What a nanobody needs to hold a YfiR family protein

The target is a YfiR family protein from Rhodocyclaceae, and the sequence shown may be one domain of it. The binder is a nanobody of 112 residues, numbered here sequentially along the chain. Both the structures and the shifts in binding described below are computed, taken from a prediction model's judgement of each variant's interface; nothing is measured, and whether any design really binds is unknown.

Target sequence: MRPASLFRRLLCASAAVFAAAAGAQAQQVPEHDLKAAFIYNFVQFTQWPKDTLKGPSLTVCASQGSALYMALQAVSGKVVNERRIVLLPLADANAGDCQVVVATEGDRPRVAAIRRASEGGAVLTVTDDADLIREGMMIGMAVDAGRMSFIVDNTRAGRAGLVISSRLLRLAKSVQ
Starting nanobody: EVQLVESGGGLVQAGGSLRLSCVASGITIESEIMAWYRQPPGNERDWVATIVYDFTLYADSVKGRFTVSRDNAKNTLYLQMNSLEPEDTATYYCWDYQKNIWGQGTLVTVSS

Backbone model:
């Protein structure tokens, strides 16, 4: 009897155990898909001044190439408050044409430009970097202990002419 | 006290349908982020679906076959499961996202 046959059987059994354990990995809600779902609801529960909405669309802008932009594809084309959501790549030149601007951590160097482009227009500024709220973003989304929450600067939103429903504010971790 | 109670599980043949219910007490589900998870035998809990007000999210494995919904008057979350496959065999749990509260689960067995 060759000892190699017993050794091969033990190795095969060990490999099967490792393969089974690897297949047991729990699946969780994709973080960026959940953020996109929150952004959809930010649109649904925010009112823009009537004179700032033209045509049949509500434009959401985010940095093309970010994971959040890809997740926002699921929001694009949905009709909310009689307007179709349109997702566009964020660029400095078009930020003033957006009803929602979504800034990520990679956008920190241009947050001042985003604020300037959104001044005088009612633009809901949203970030998934909670520190950017201190830079003048109206809504910050954050993950804490594996759960997502958001905070709202409702005073700043109000000064921009935006009205955020109390239904959304009740879900917020904090409101100022 | 917040409680979530699932029901509607059972044995079903492949290709069949089931509707699961999750009755909530101590919360108002209309204002909660709610989810369905499942635990296949010998595995960890896997995400199935989440509902955030009017927006629904689905795992790729169930997209197009499962539908999450709620009845606010009954304070009940539903999972409609169509075109069931043996791989859908699991204990199904509802979950309140913000409060991190789980139900006790309902077993779904899909036979080939």
């Amino acid at each position: 009897m060759r000892p190699a046959s017993l050794f091969r059987r033990l190795l095969c059994a060990s490999a099967a155990v490792f393969a089974a354990a690897a297949g047991a990995q729990a699946q969780q809600v994709p973080e960026h898909d959940l953020k996109a779902a929150f952004i959809y609801n930010f649109v649904q529960f925010t009112q823009w001044p009537k004179d700032t909405l033209k045509g049949p669309s509500l434009t959401v802008c985010a940095s093309q190439g970010s994971a959040l932009y890809m997740a926002l594809q699921a929001v694009s084309g949905k009709v909310v408050n009689e307007r179709r959501i349109v997702l566009l790549p964020l660029a400095d030149a078009n930020a003033g044409d957006c009803q929602v601007v979504v800034a990520t951590e990679g956008d920190r160097p241009r947050v001042a430009a985003i604020r300037r482009a959104s001044e005088g227009g009612a633009v809901l500024t949203v970030t998934d970097d909670a520190d950017l709220i201190r830079e003048g973003m109206m809504i910050g989304m954050a993950v804490d202990a594996g759960r997502m929450s958001f905070i709202v600067d409702n005073t700043r939103a109000g000064r921009a002419g935006l009205v955020i429903s109390s239904r959304l504010l009740r879900l917020a971790k904090s409101v100022q | 006290e917040v409680q979530l109670v699932e029901s509607g599980g059972g044995l079903v043949q492949a290709g069949g349908s089931l509707r699961l219910s999750c009755v909530a007490s101590g919360i108002t589900i209309e204002s909660e982020i709610m989810a369905w998870y499942r635990q296949p035998p010998g595995n960890e809990r896997d995400w199935v679906a989440t509902i955030v007000y009017d927006f629904t999210l689905y795992a790729d494995s169930v997209k197009g076959r499962f539908t999450v919904s709620r009845d606010n008057a009954k304070n009940t979350l539903y999972l409609q499961m169509n075109s069931l496959e043996p791989e859908d065999t699991a204990t199904y749990y509802c979950w309140d996202y913000q409060k991190n509260i789980w139900g006790q689960g309902t077993l779904v067995t899909v036979s080939s």

The site on the target combines a loop running from Ala24 to Pro30, a helix that offers Asp33, Leu34, Ala37, Phe38, Tyr40, Asn41 and Phe45, the strand residues Arg147 and Met148, and a second helical patch with Arg167 and Leu171. It is largely greasy in the middle, with polar and charged groups around it. In the starting model, the nanobody's framework lies along the loop, CDR2 covers the first helix, and CDR3 reaches the strand. Each round makes one mutation in the current lead, which changes only when a variant is predicted to do better.

1. Does Y97W, in CDR3, improve binding, or is it a liability?
Result: It's a predicted liability, so the starting design remains the current lead. The binder's Tyr97 lies against target residues Leu34, Arg147 and Met148, and its side chain hydrogen-bonds to the backbone of Met148. Trp97 still covers all three but loses that bond, while its own backbone now bonds to Arg147. Elsewhere, the binder's Tyr53 loses a hydrogen bond to the backbone of Arg167. One inference is that the larger ring system is harder to fit here.

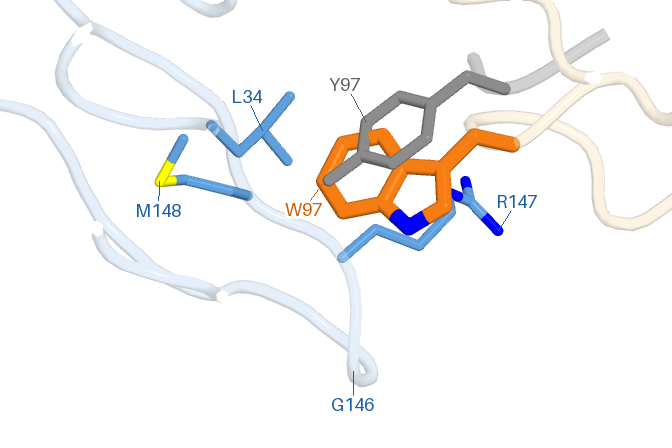
Close-up of Y97W beside target residues Leu34, Arg147 and Met148, with the old side chain in gray, the new one in orange and the target in blue. The close-ups each come from a single predicted structure, whose polar contacts are dashed; a bond that most other predictions lack is treated as absent in the text.

2. Imagine a version of the current lead that differs only by I33R, in CDR1. How does its affinity for the target compare?
Result: Much lower, by prediction, and the lead stays as it is. The binder's Ile33 rests on the target's Phe38, one greasy side chain against another. With Arg33 the model no longer settles on a trustworthy placement, so no new contacts can be read. Presumably a long, charged side chain is poorly suited to this apolar spot.

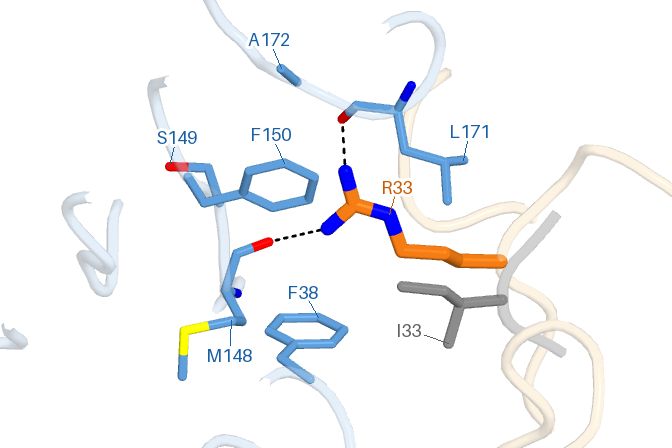
Close-up of I33R near target residues Phe38 and Leu171.

3. Could you be kind and say whether after Y53F, in CDR2, the binder attaches to the target better than before?
Result: Yes, it is predicted to attach better, and the variant carrying Y53F becomes the current lead. Tyr53 packs against the target's Asn41, Phe45 and Leu171, and its side chain hydrogen-bonds to the backbone of Arg167. Phe53 keeps the packing and gives up the bond. Around it, the binder's Trp95 now rests on Arg147, though Val52 and Phe55 each lose a contact with an alanine. A likely reading is that an apolar ring suits this pocket, and that the hydroxyl's bond is not worth the cost of burying it.

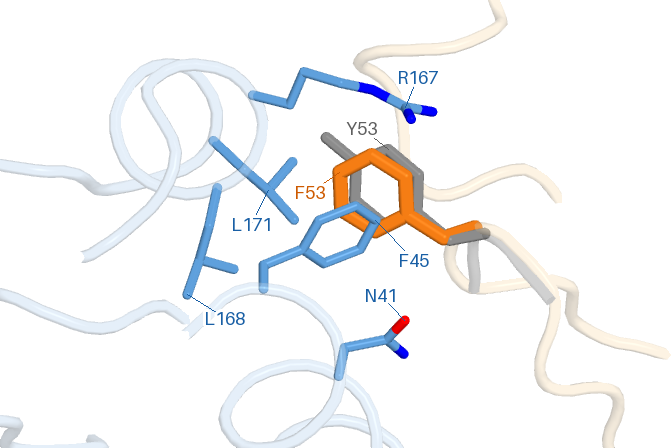
Close-up of Y53F against target residues Asn41, Phe45, Arg167 and Leu171.

4. Weaker or stronger: the binder with F55V, in CDR2?
Result: Weaker, according to the model, so the Y53F design remains the lead. The binder's Phe55 spreads over the target's Ala37, Tyr40, Val75 and Lys78. Val55 reaches only Ala37 and Tyr40. The smaller side chain probably leaves part of this surface uncovered.

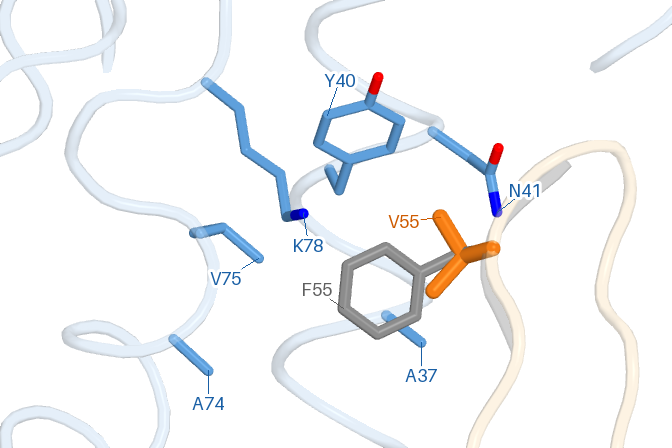
Close-up of F55V near target residues Ala37, Tyr40, Val75 and Lys78.

5. Does F53R improve binding, or is it a liability?
Result: It's a severe liability in the prediction, and the lead is unchanged. Phe53 fills the space beside the target's Asn41, Phe45 and Leu171. Arg53 loses that packing and ends up close to Arg167, which carries the same positive charge. Repulsion between the two, along with the loss of an apolar ring, is the plausible cause.

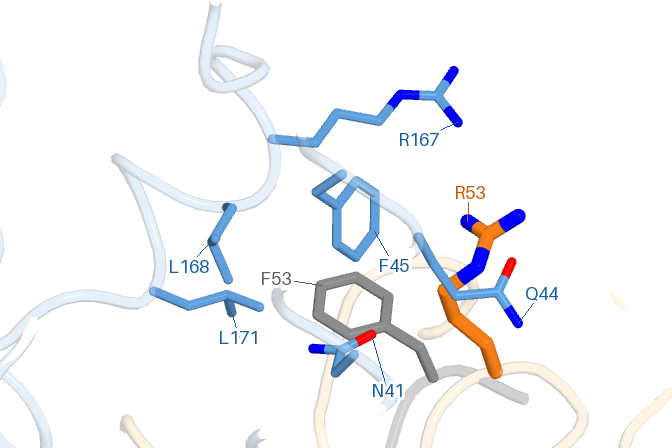
Close-up of F53R near target residues Asn41, Phe45, Arg167 and Leu171.

6. Imagine a version of the current lead that differs only by L57K, in CDR2. How does its affinity compare?
Result: Far lower, as modelled, and the lead holds. The binder's Leu57 sits on the target's Asp33 and Leu34. Lys57 leaves the model without a placement it can trust, so whether the lysine finds Asp33 cannot be told from this round. The likely problem is a charged group replacing a greasy one beside Leu34.

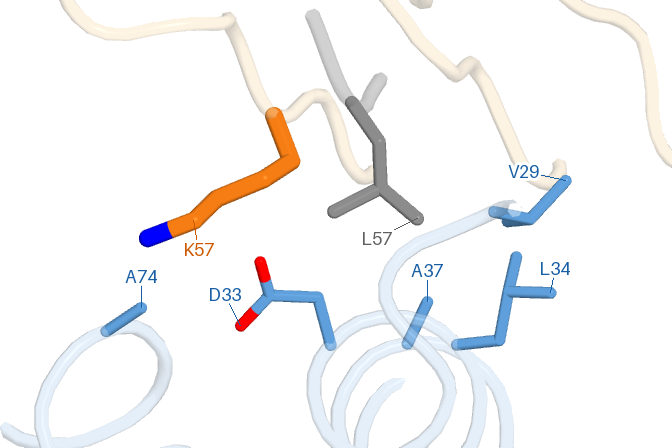
Close-up of L57K near target residues Asp33, Leu34 and Ala37.

7. Could you be kind and say whether after V52F, in CDR2, the binder attaches better than before?
Result: No, about as before in the prediction, so the lead is kept. Val52 touches the target's Phe38, and its backbone hydrogen-bonds to Asn41. Phe52 keeps both and adds packing on Asn41 and Leu171. In exchange, the binder's Ile33 loses Leu171, and Tyr37 loses its hydrogen bond to Gln28. These gains and losses may simply offset one another.

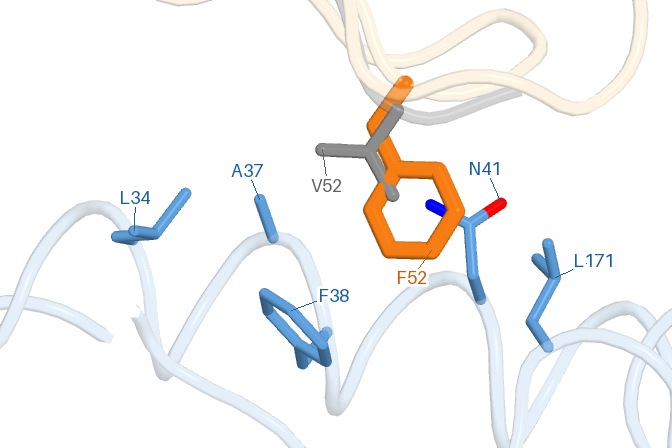
Close-up of V52F against target residues Phe38, Asn41 and Leu171.

8. Weaker or stronger: the binder with Y97T?
Result: Stronger, by prediction, and the design with Y53F + Y97T becomes the current lead. In the previous lead, Tyr97 packs on the target's Leu34, Arg147 and Met148, bonds through its side chain to the backbone of Met148, and bonds through its own backbone to Arg147. Thr97 keeps only the last of these, and the neighboring Gln98 loses its contacts with Leu171. The listed contacts therefore do not explain the gain; relief of crowding by a smaller side chain is a possible reason.

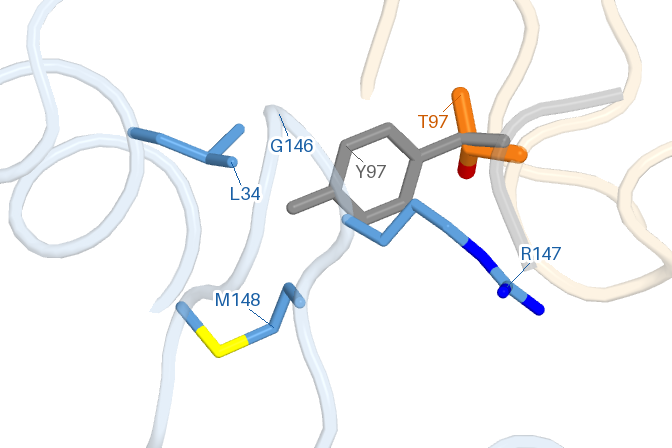
Close-up of Y97T near target residues Leu34, Arg147 and Met148.

9. Does L57K, now placed in the new lead, improve binding, or is it a liability?
Result: It's again a severe predicted liability, and the lead stays. Here Leu57 packs on the target's Asp33, Leu34 and Ala37. This time Lys57 has a readable position and forms a salt bridge with Asp33, but it leaves Leu34 and Ala37. Several framework contacts with the target's loop also go, including the hydrogen bond from Tyr37 to Gln28. The inference is that one salt bridge does not repay the lost apolar packing.

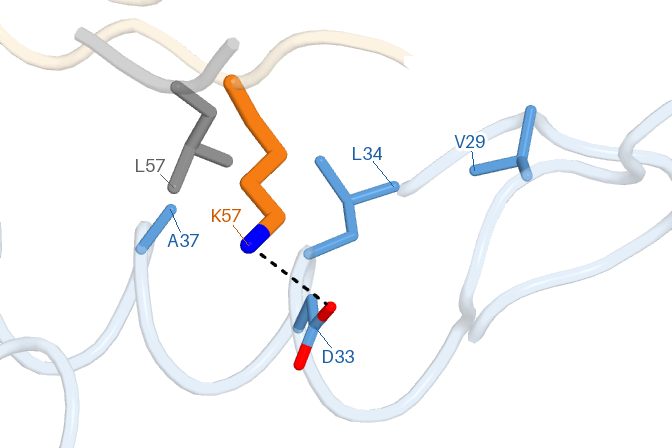
Close-up of L57K, tried in the newer lead, near target residues Asp33, Leu34 and Ala37.

10. Imagine a version of the current lead that differs only by V52E. How does its affinity compare?
Result: Far lower, in the model's view, and the lead is unchanged. Val52 lies on the target's Phe38 while its backbone bonds to Asn41. With Glu52 the model finds no placement it trusts. A negative charge facing Phe38 is the probable trouble.

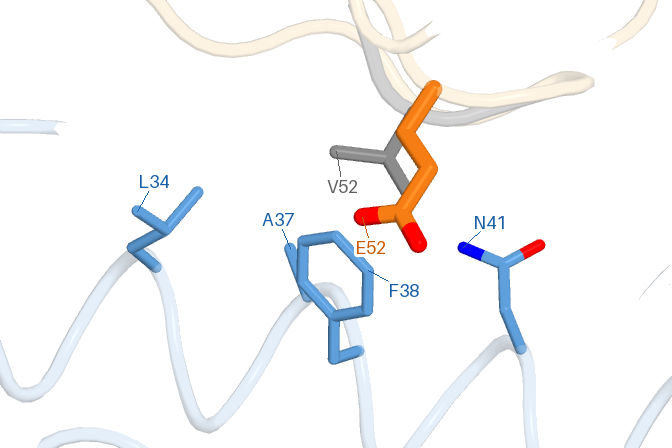
Close-up of V52E, laid onto the earlier design's pose, near target residues Phe38 and Asn41.

11. Could you be kind and say whether after F55Y the binder attaches better than before?
Result: No, about as before, the model predicts, so Phe55 is retained. Both Phe55 and Tyr55 pack on the target's Ala37, Tyr40, Val75 and Lys78. The aromatic ring is preserved, and the added hydroxyl seems to be tolerated without making a listed bond.

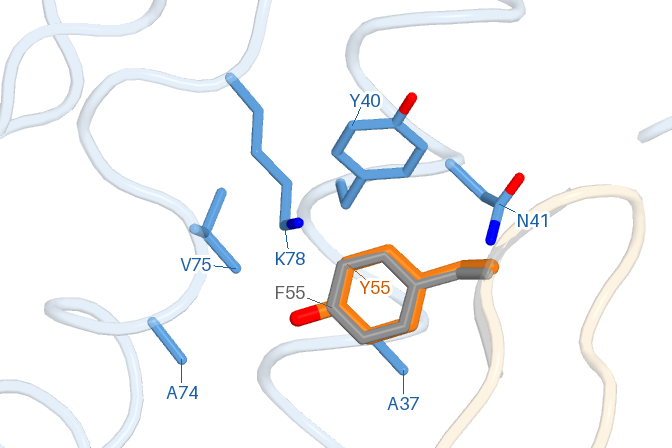
Close-up of F55Y against target residues Ala37, Tyr40, Val75 and Lys78.

12. Weaker or stronger: the binder with V52Y?
Result: Much weaker, by prediction, and the lead stays. Tyr52 still packs on the target's Phe38, adds packing on Asn41 and hydrogen-bonds to it. Yet the framework loosens its hold on the loop: Tyr37 loses its bond to Gln28, Glu44 leaves Ala26, and Asp46 no longer packs on Gln27. Since Phe52 is neutral in the earlier lead, ring size alone may not be the fault; the polar hydroxyl is a suspect, though the two backgrounds differ.

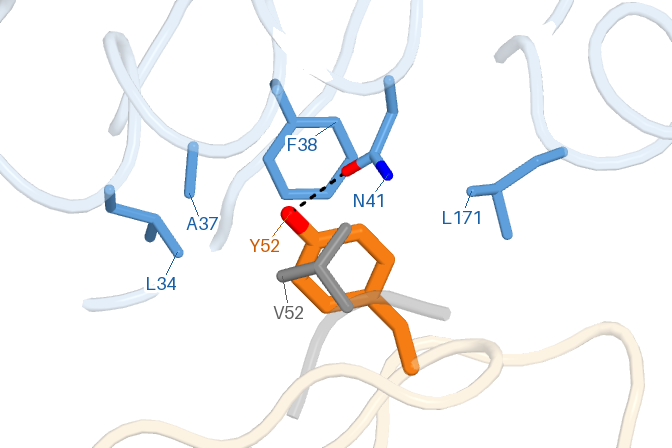
Close-up of V52Y near target residues Phe38, Asn41 and Leu171.

13. Does S31I, in CDR1, improve binding, or is it a liability?
Result: Neither; it's predicted to be neutral, and the lead is kept. Ser31 only grazes the target's Leu171, and Ile31 makes similarly faint contact with Arg167 and Leu171. Phe53 loses its packing on Arg167. With so little contact before or after, a small effect is unsurprising.

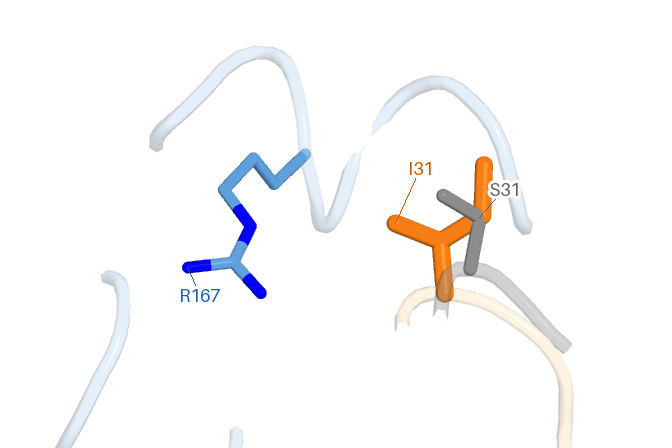
Close-up of S31I near target residue Arg167.

14. Imagine a version of the current lead that differs only by E30Y, in CDR1. How does its affinity compare?
Result: Comparable, roughly unchanged in the prediction, so Glu30 remains. Glu30 forms a salt bridge with the target's Arg167, whereas Tyr30 makes only slight contact with it. The salt bridge apparently contributes little here, perhaps because it sits at the edge of the interface.

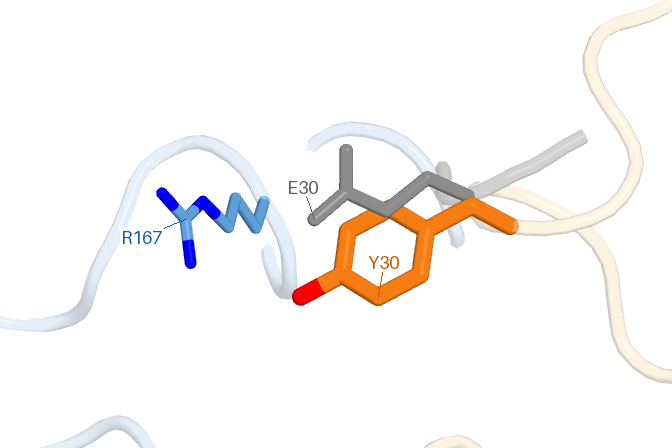
Close-up of E30Y near target residue Arg167.

15. Could you be kind and say whether after N100L, in CDR3, the binder attaches better than before?
Result: No, it is expected to attach less well, and the lead is unchanged. Asn100 packs on the target's Arg147, while Leu100 hardly meets it. Trp95 and the backbone of Thr97 also lose their contacts with Arg147. A greasy side chain is probably a poor partner for this charged residue.

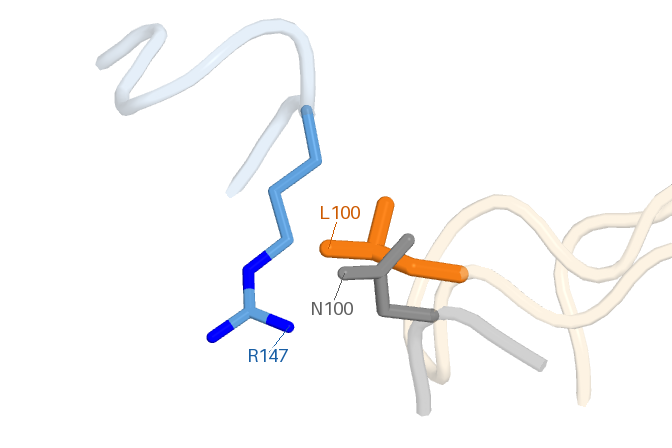
Close-up of N100L near target residue Arg147.

The best design overall is the one with Y53F + Y97T, predicted to bind far better than the starting nanobody, with a confidently modelled interface.

Final nanobody: EVQLVESGGGLVQAGGSLRLSCVASGITIESEIMAWYRQPPGNERDWVATIVFDFTLYADSVKGRFTVSRDNAKNTLYLQMNSLEPEDTATYYCWDTQKNIWGQGTLVTVSS

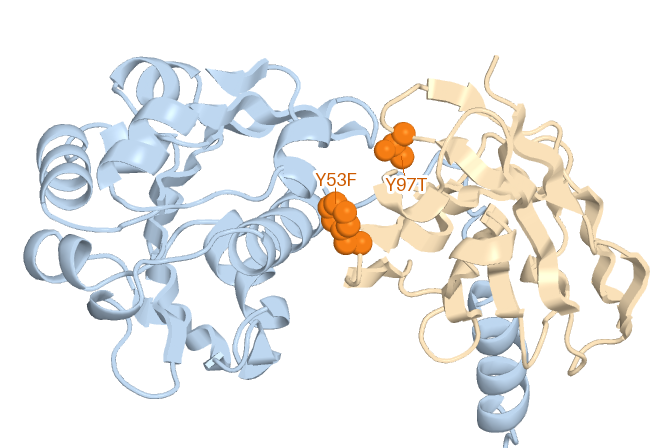
The whole final complex, with the target in pale blue, the binder in pale orange and the side chains that differ from the start as orange spheres.

What does this target want from a binder? The predictions favor an apolar core in CDR1 and CDR2, set against the helix from Asp33 to Phe45 and the nearby Leu171. Position 57 calls for leucine: lysine fails in both leads, even when it pairs with Asp33. Position 33 favors isoleucine over arginine. Position 53 does best with phenylalanine; tyrosine is serviceable, arginine is not. Position 55 wants an aromatic ring, either phenylalanine or tyrosine, since valine covers too little. Position 52 suits valine, and phenylalanine is tolerated in the one lead where it is tried, but glutamate and tyrosine are best avoided.

CDR3 follows a different pattern near Arg147. At position 97 the predictions favor small, polar threonine over tyrosine, and tyrosine over tryptophan, though the contacts do not show why. At position 100, asparagine is preferred to leucine. Positions 30 and 31 look permissive, so they offer little to gain from the mutations tried. The framework's hold on the loop around Gln27 and Gln28 is never mutated directly, but it weakens in some of the poorest variants, so it seems prudent to preserve it. Above all, the predictions advise against placing a charge in the greasy center, and against counting a new hydrogen bond or salt bridge as a gain when apolar packing or loop contacts are lost with it.